# Antibody replacements at the surface of a Macrococcus YokE-like protein

The starting design is an antibody Fv set against a YokE-like PH domain-containing protein from Macrococcus. Every structure and every change in binding described here is computed, not measured.

Target sequence: MGQFRKISSEELFPTEQLGPEIEGTVLFPTPNGMSELQGAYIATSERLFMNVDMGERVYERVVGMHEIHGAASEEDTLTITFDIGPIKMVNLNIEDLRVFTDFLQSYIK

Starting design: VH: QVQLVQSGAEVKKPGASVKVSCKAFGYIPFFNTIHWVRQAPGQGLEWVGWIFIASGRTNYAQKFQGRVTMTRDTSISTAYMELSRLRSDDTAVYYCARESDRGSWLEIWGQGTMVTVSS VL: DIQMTQSPSSVSASVGDRVTIACRASESIGLALNWYQQRPGKAPQLLIYAASRLGSGVPSRFSGSGSGTDFTLTINSLQPEDFATYYCQQSYRKPYTFGGGTKLEIK

The predicted pose of the binder on its target:
Amino acid sequence: MGQFRKISSEELFPTEQLGPEIEGTVLFPTPNGMSELQGAYIATSERLFMNVDMGERVYERVVGMHEIHGAASEEDTLTITFDIGPIKMVNLNIEDLRVFTDFLQSYIK
Amino acid sequence: QVQLVQSGAEVKKPGASVKVSCKAFGYIPFFNTIHWVRQAPGQGLEWVGWIFIASGRTNYAQKFQGRVTMTRDTSISTAYMELSRLRSDDTAVYYCARESDRGSWLEIWGQGTMVTVSS
Amino acid sequence: DIQMTQSPSSVSASVGDRVTIACRASESIGLALNWYQQRPGKAPQLLIYAASRLGSGVPSRFSGSGSGTDFTLTINSLQPEDFATYYCQQSYRKPYTFGGGTKLEIK
Repeated sequence: MGQFRKISSEELFPTEQLGPEIEGTVLFPTPNGMSELQGAYIATSERLFMNVDMGERVYERVVGMHEIHGAASEEDTLTITFDIGPIKMVNLNIEDLRVFTDFLQSYIK
Repeated sequence: QVQLVQSGAEVKKPGASVKVSCKAFGYIPFFNTIHWVRQAPGQGLEWVGWIFIASGRTNYAQKFQGRVTMTRDTSISTAYMELSRLRSDDTAVYYCARESDRGSWLEIWGQGTMVTVSS
Repeated sequence: DIQMTQSPSSVSASVGDRVTIACRASESIGLALNWYQQRPGKAPQLLIYAASRLGSGVPSRFSGSGSGTDFTLTINSLQPEDFATYYCQQSYRKPYTFGGGTKLEIK
């Protein structure tokens, strides 16, 4: 899958500001162990939109900023800590990573 | 096409424990989180908690903290909820439900398991 | 915890009627409001998610609206299978609380 969907304006709250996007490899725990999946995250002032290419379909998940417990970067890796635990995205463009991480950190508590 | 099939009805005495199973058939989702929701006779729905199947991480409503344990066995695609120190007001139908891949709404529900606690 | 208040608690209506059910959250939950239908003796079924999005296979006579704290479920042209209990649920912040339910009965 080469193209992940965009967020339509109808999906945003009136006060919600669209923020940066980032693409990379998501390291996701599954019942069968760790999987490497191509994905793209879109951040807004209130939510994180997670898109993951599972081959036969693209999965979309929306998480509120209030449900994110931390965001950090190291080298070309983004780690976001959710209720379900830390999830890493690797092989990231460094400038995109810096912009994305700064944005996340400004809106999570 | 996912289906959740729960274990059969249980009758327990106060002070006992019950363990309800919830077996999943079909597609394994990206975000495989199983919620447990109960419904006392003639009453509304009450959220008990969830378990994230991949890691076994759980979250329980405070009311049940210390009495509920949610576990899973990934080799047979089964989630479990165990409720201990049962009392008569734990009498309810207990549902498992699978969270959507796209957000925290419950797309697929099991058929429910009636747990009756009586002396 | 976020409290969810449904009104009315019950309603009597006839086949073909239009029914509106309200759900109010004790604090803003954005669009994180879901509706479930429970027919007598059956498990709940997802009806609407994200305030206004229809669940898979849900007929278009169902619609949802609202944001923040005030939400509405509307059923246009009631059918015999719509006589059930309807629950709202917030999925904004755990515990993911439900409303008290609205029982829709045949008149």

The prefixes H: and L: mark the antibody's heavy and light chains, and residues without a prefix belong to the target. Numbering is sequential along each chain.

The heavy chain supplies most of the modelled interface. In CDR-H1, H:Phe30 and H:Phe31 meet a hydrophobic patch around target Phe28. In CDR-H2, H:Trp50, H:Phe52 and H:Arg57 gather around target Ile84, while CDR-H3 makes polar contacts with target Arg61 and the backbone of Val62. From the light chain, L:Leu31 rests on target Phe13, L:Tyr92 meets His66, and L:Lys94 forms a salt bridge with Asp83.

Each candidate is built from, and compared with, the working design, meaning the best so far.

## H:F52L + L:R53G

What does H:F52L + L:R53G do to predicted affinity for the target?

Prediction: Reduces it sharply. H:Phe52 lies against target Pro29 and Ile84, whereas L:Arg53 in CDR-L2 has no steady partner. The candidate cannot be placed reliably, so its contacts are unknown. Losing the aromatic ring is a plausible cause, but the two replacements are not separated.

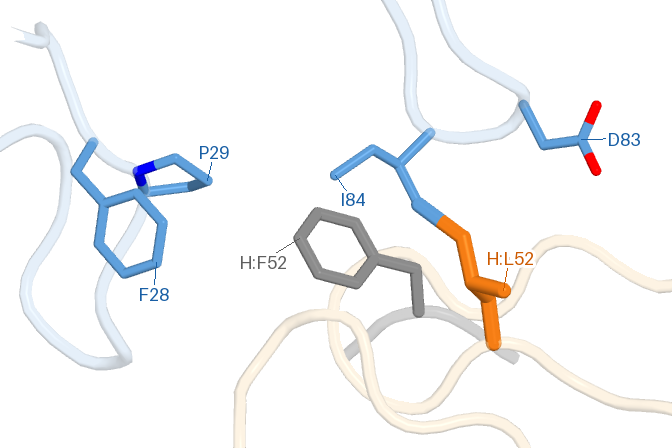
H:F52L near target Pro29 and Ile84, with the old side chain gray, the new one orange and target residues blue. Here and below, any dashes link polar atoms that lie close in one sampled model; the discussion ignores those that don't recur across predictions.

## H:I28D

Is the H:I28D variant expected to be a stronger binder?

Prediction: No, it binds about as well. Neither isoleucine nor aspartate holds a target contact at this CDR-H1 position, which may explain the tolerance. Nearby, H:Phe30 leaves target Phe28 and Leu37 at no evident cost. The replacement is not kept.

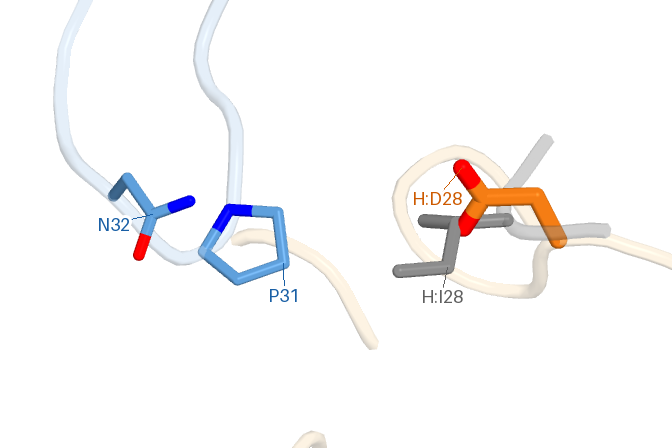
H:I28D with target Pro31 and Asn32.

## H:S100T + H:G103E + L:L31I

Does H:S100T + H:G103E + L:L31I improve or worsen modelled binding?

Prediction: Worsens it. In CDR-H3, H:Thr100 lacks the serine's backbone hydrogen bond to target Arg61, and H:Glu103 meets Val62 where glycine only grazed Arg61. L:Ile31 keeps target Phe13 and adds Arg47. The lost hydrogen bond may matter, but contacts also rearrange elsewhere, and no single replacement can be blamed.

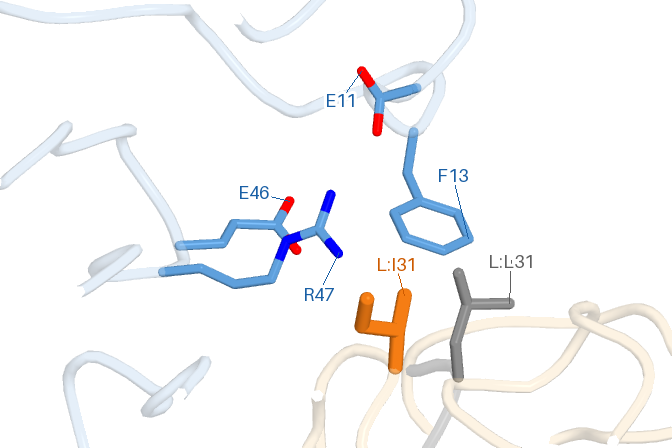
L:L31I with target Glu11, Phe13, Glu46 and Arg47.

## H:Y27W + H:G103Y

Would you expect H:Y27W + H:G103Y to destabilise the complex?

Prediction: Yes, the complex is likely destabilised. H:Trp27 in CDR-H1 loses the tyrosine's faint contact with target Met54 and Arg57, while H:Tyr103 reaches Phe13 and Arg47. The antibody shifts, and H:Phe30 comes away from target Phe28, Leu37 and Met54. The added bulk may buy new contacts at the expense of the existing fit.

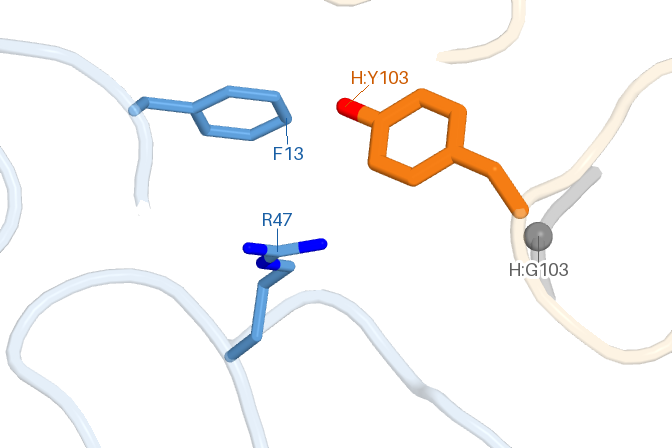
H:G103Y with target Phe13 and Arg47, the old binder overlaid on the new pose.

## H:F30L + H:R57D + L:K94V

Does H:F30L + H:R57D + L:K94V sacrifice predicted binding strength?

Prediction: Yes, a great deal of it. No dependable pose emerges, so only the old contacts offer clues. H:Arg57 hydrogen-bonds to the backbone of target Asp83 and Ile84, and L:Lys94 in CDR-L3 pairs with Asp83. Removing both positive charges and adding a negative one probably suits this acidic spot poorly. Losing the H:Phe30 ring beside target Phe28 may also contribute.

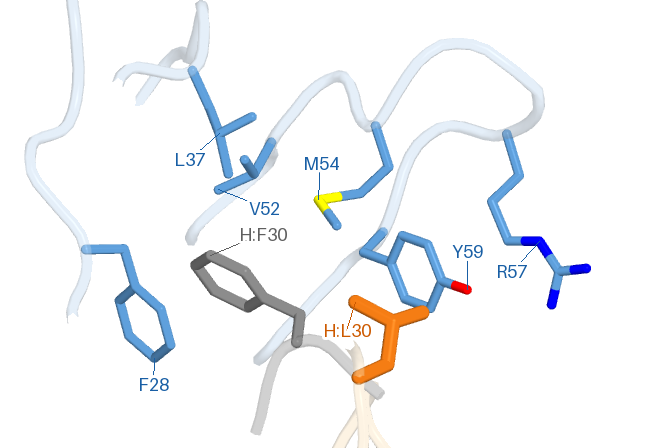
H:F30L overlaid on the earlier design's pose, near target Phe28, Leu37 and Met54.

## H:T33I

What does H:T33I do to computed affinity?

Prediction: Raises it. H:Thr33 in CDR-H1 has no steady contact, but isoleucine settles against target Ile84. Both side chains branch at the beta carbon, so the replacement plausibly preserves local shape while offering more nonpolar surface. H:Pro29 also gains contact with target Tyr59, and H:Asp101 gains hydrogen bonds to Tyr59 and the Val62 backbone, although H:Ser104 loses its bond to Arg61. This candidate becomes the working design.

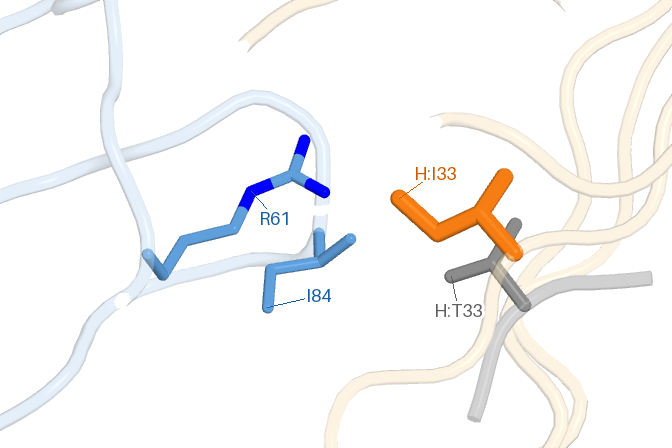
H:T33I with target Arg61 and Ile84.

## H:P29H + H:F31P + H:S100G

Is the H:P29H + H:F31P + H:S100G variant predicted to bind more strongly?

Prediction: No, it is a weaker binder. H:His29 touches target Arg57 where proline touched Tyr59. H:Pro31 retains target Phe28 and Tyr59 but loses Arg61, Ile84 and a backbone hydrogen bond to Tyr59. H:Gly100 gives up the backbone bond to Arg61. Together the replacements appear to loosen the hold on the strand carrying Tyr59 and Arg61.

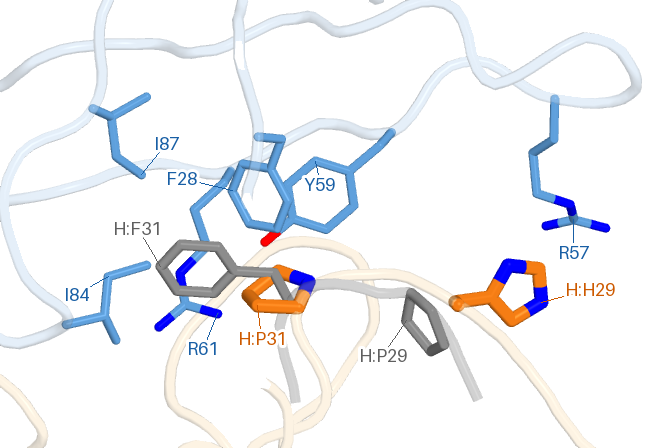
H:F31P and H:P29H near target Phe28, Arg57, Tyr59 and Arg61.

## H:Y27A + L:Y92L

Can you tell whether H:Y27A + L:Y92L improves or worsens predicted binding?

Prediction: Worsens it greatly. H:Tyr27 leans on target Arg57, and L:Tyr92 in CDR-L3 on His66. Alanine holds no contact, and leucine only brushes target Arg47, Val62 and Gly64. The pose moves, and CDR-H3 loses hydrogen bonds to Tyr59 and Arg61, suggesting that one or both rings help position the antibody.

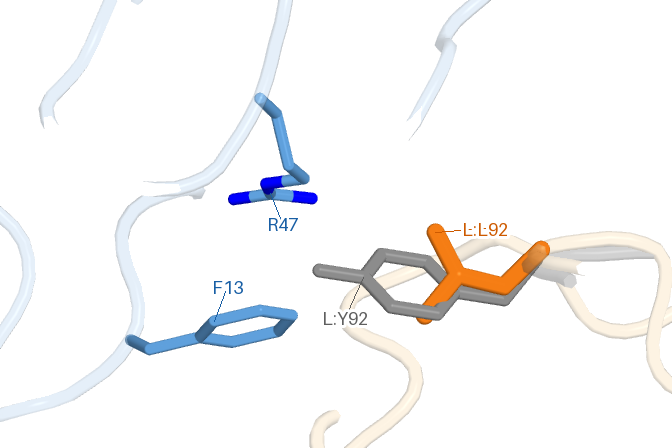
L:Y92L with target Phe13 and Arg47, the old binder overlaid on the new pose.

## H:F30R + H:S100K

Would you expect H:F30R + H:S100K to destabilise the complex?

Prediction: Yes, probably severely. In the working design, H:Phe30 sits among target Phe28, Thr30, Leu37 and Met54, and the H:Ser100 backbone bonds to Arg61. The candidate has no trustworthy pose. A charge in a largely hydrophobic patch, or a lysine near a target arginine, could each be responsible.

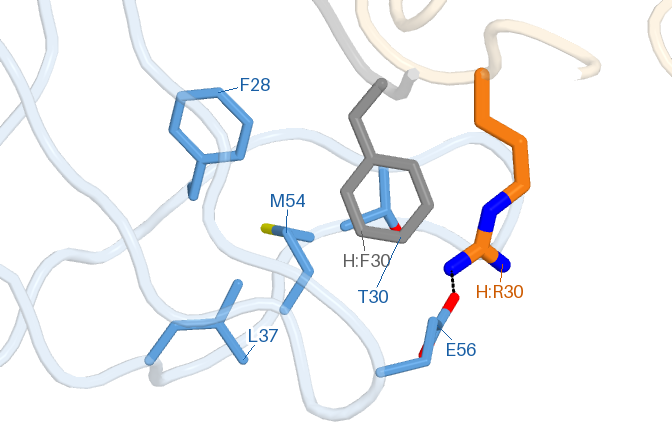
H:F30R near target Phe28, Thr30, Leu37 and Met54.

## H:R57F + H:E99K + L:L31I

Does H:R57F + H:E99K + L:L31I sacrifice modelled binding strength?

Prediction: Yes, the loss is large. H:Phe57 stays against target Ile84 but cannot make the arginine's hydrogen bond to the Asp83 backbone. In CDR-H3, H:Lys99 puts a positive charge beside target Arg61, where glutamate formed a salt bridge. L:Ile31 keeps the Phe13 contact. Repulsion and the missing hydrogen bond are the likeliest causes, in unknown shares.

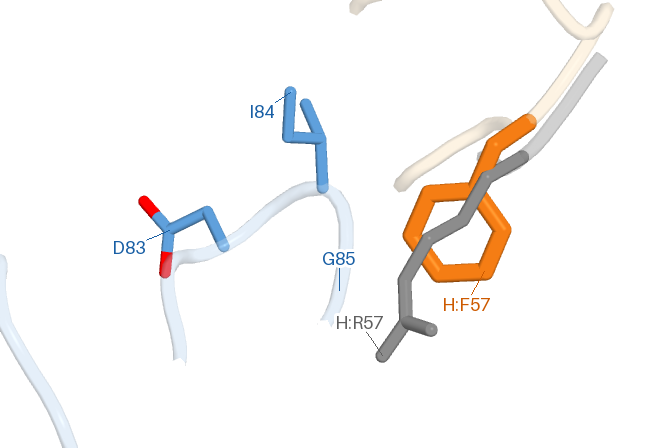
H:R57F with target Asp83, Ile84 and Gly85.

## H:F31G + H:I33W

What does H:F31G + H:I33W do to expected affinity?

Prediction: Reduces it. Glycine gives up the contacts of H:Phe31 with target Phe28, Tyr59, Arg61 and Ile84. H:Trp33 reaches Phe28 and Arg61 as well as the isoleucine's partner, Ile84. However, the antibody shifts, and CDR-H1 loses further contacts with target Arg57 and Tyr59. A large ring nearby apparently cannot stand in for the original arrangement.

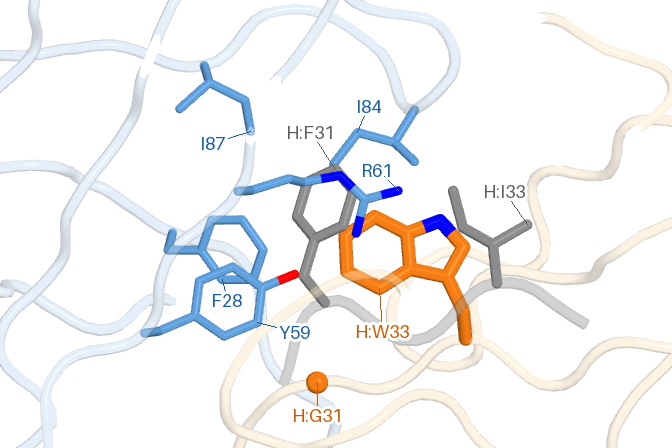
H:F31G and H:I33W near target Phe28, Tyr59, Arg61 and Ile84.

## H:S100K + H:R102K + L:K94G

Is the H:S100K + H:R102K + L:K94G variant expected to bind more strongly?

Prediction: No, it is far weaker. H:Lys100 lacks the backbone bond to target Arg61, and L:Gly94 cannot pair with Asp83. H:Lys102 skims target Glu60 much as arginine skimmed Val62. Neighbouring H:Asp101 also loses its bonds to Tyr59 and Val62, so the decline probably reflects several polar contacts failing together.

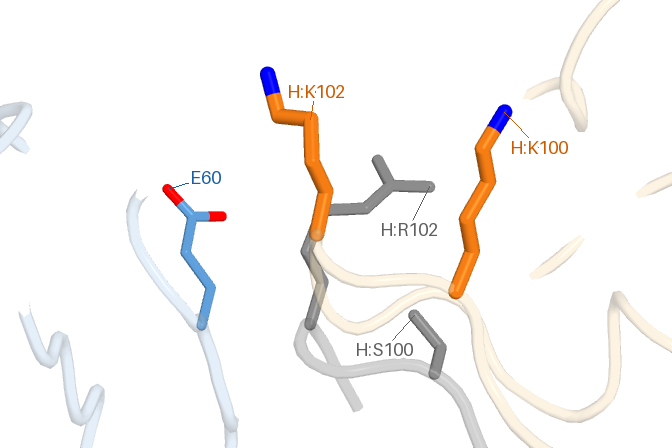
H:R102K and H:S100K with target Glu60, the old binder overlaid on the new pose.

## H:F52H

Does H:F52H improve or worsen computed binding?

Prediction: Worsens it. Histidine keeps the phenylalanine's contact with target Ile84 but not with Pro29. Farther away, L:Ala50 and L:Arg53 lose touch with target Phe13. A smaller, more polar ring probably covers the hydrophobic surface around Ile84 less well.

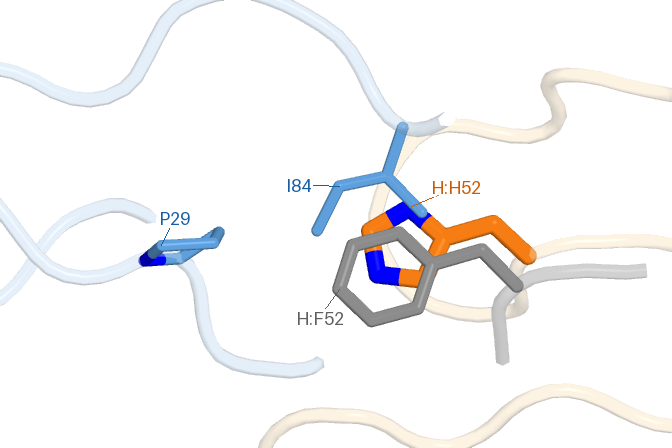
H:F52H with target Pro29 and Ile84.

## H:N32S + L:Y96W

Would you expect H:N32S + L:Y96W to destabilise the complex?

Prediction: No, the complex is likely stabilised. Neither H:Asn32 nor its replacement holds a target contact, and L:Trp96 in CDR-L3 loses the tyrosine's glancing approach to target Glu67 and Asp83. H:Phe30 gains target Pro31, while H:Phe31 gains Met54 but leaves Arg61 and Ile84. These mixed changes do not explain the improvement. Both replacements enter the working design.

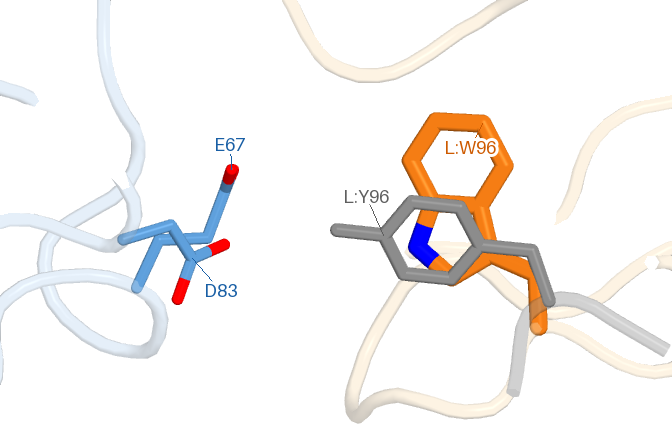
L:Y96W with target Glu67 and Asp83.

## H:R57K

Does H:R57K sacrifice predicted binding strength?

Prediction: No, strength is roughly preserved. Like arginine, lysine hydrogen-bonds to the backbone of target Asp83 and lies along Ile84. A long side chain ending in a positive hydrogen-bond donor seems sufficient. The working design keeps arginine.

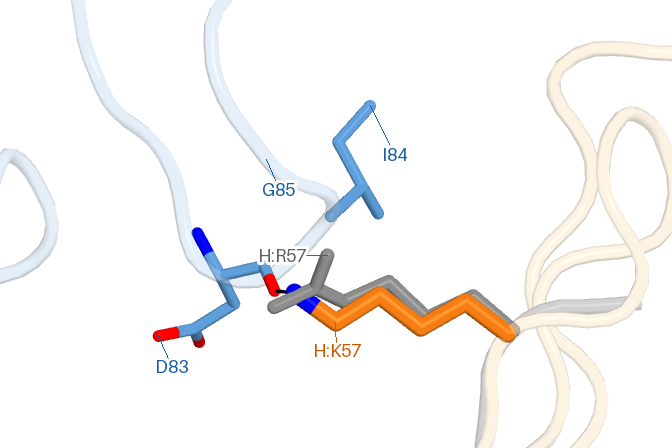
H:R57K with target Asp83, Ile84 and Gly85.

## L:L31I

What does L:L31I alone do to modelled affinity?

Prediction: Leaves it about the same. Leucine and isoleucine both rest on target Phe13 from CDR-L1, as befits their similar size and hydrophobicity. This suggests that the earlier candidates containing L:L31I suffered from their other replacements. This candidate is not adopted.

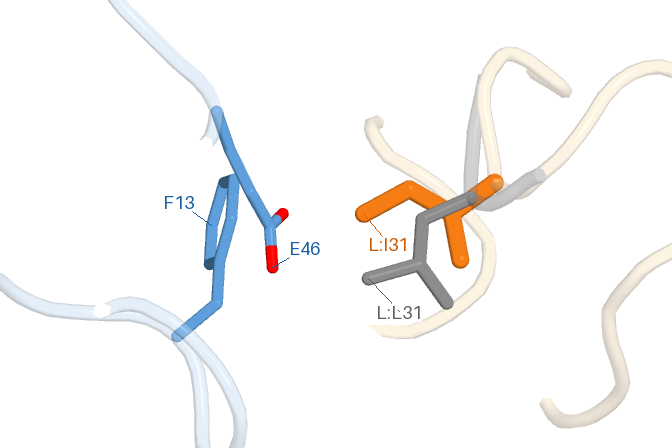
L:L31I with target Phe13 and Glu46.

## H:E99Q + L:L31I + L:A32V

Is the H:E99Q + L:L31I + L:A32V variant predicted to be a stronger binder?

Prediction: Yes, stronger. L:Val32 sits against target His66, which alanine hardly reached, and L:Ile31 keeps Phe13. H:Glu99 paired with target Arg61 but also lay near the negative Glu67, whereas neutral glutamine only grazes both. Better packing, relief of repulsion or both may outweigh the lost salt bridge, though neither is tested alone. All three replacements enter the working design.

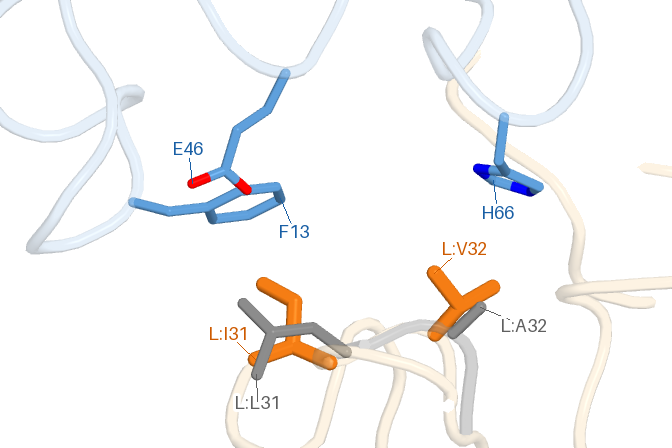
L:L31I and L:A32V with target Phe13, Glu46 and His66.

## H:F52Y

Can you tell whether H:F52Y improves or worsens predicted binding?

Prediction: Neither; it looks neutral. Tyrosine meets target Ile84 as phenylalanine does, suggesting that their shared six-membered ring is what counts. H:Pro29 loses its contact with target Tyr59 without apparent penalty. The working design keeps phenylalanine.

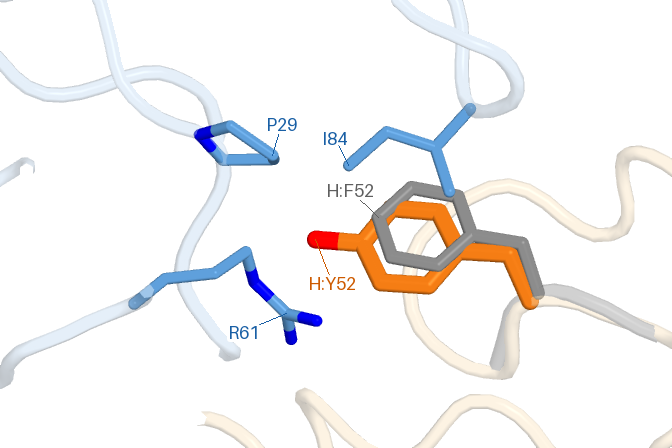
H:F52Y with target Pro29, Arg61 and Ile84.

## The resulting design

The best design overall carries H:N32S + H:T33I + H:E99Q + L:L31I + L:A32V + L:Y96W. It is predicted to bind far better than the starting design, and its interface is modelled with confidence.

Final design: VH: QVQLVQSGAEVKKPGASVKVSCKAFGYIPFFSIIHWVRQAPGQGLEWVGWIFIASGRTNYAQKFQGRVTMTRDTSISTAYMELSRLRSDDTAVYYCARQSDRGSWLEIWGQGTMVTVSS VL: DIQMTQSPSSVSASVGDRVTIACRASESIGIVLNWYQQRPGKAPQLLIYAASRLGSGVPSRFSGSGSGTDFTLTINSLQPEDFATYYCQQSYRKPWTFGGGTKLEIK

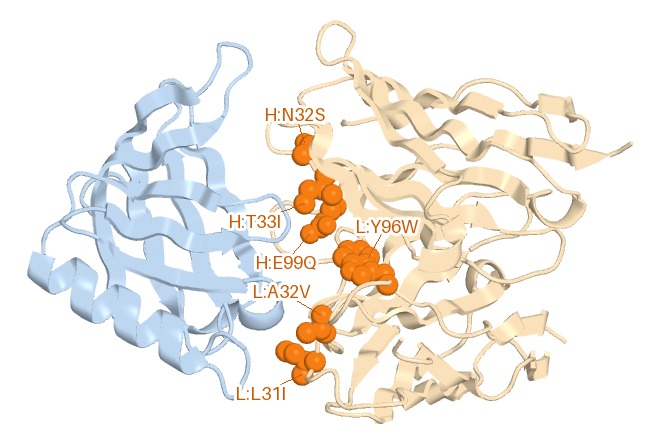
The whole final complex, with the target pale blue, the binder pale orange and side chains that differ from the start as orange spheres.

## What this target wants from a binder

The predictions favor a hydrophobic cluster around target Ile84, built from H:Phe31, H:Ile33, H:Trp50 and H:Phe52. Single replacements support isoleucine over threonine at H:33, and phenylalanine or tyrosine over histidine at H:52. H:Phe30 and H:Phe31 extend the cover across target Phe28 to Pro31, although the evidence for those rings comes from combined replacements.

Around this core, they favor arginine or lysine at H:57 for the Asp83 backbone, L:Lys94 for its side chain, and a CDR-H3 that lets H:Asp101 engage target Tyr59, Arg61 and Val62. Neutral glutamine appears to suit H:99, which lies between opposite target charges. The light chain does well with leucine or isoleucine at L:31 against target Phe13, and with L:Val32 and L:Tyr92 against His66.

The predictions disfavor combinations that strip aromatic rings from the interface, bring positive charge toward target Arg61 or the Phe28 patch, or remove it near Asp83. Every candidate that replaces H:Ser100 also fares worse, always alongside other changes, so serine remains the cautious choice there.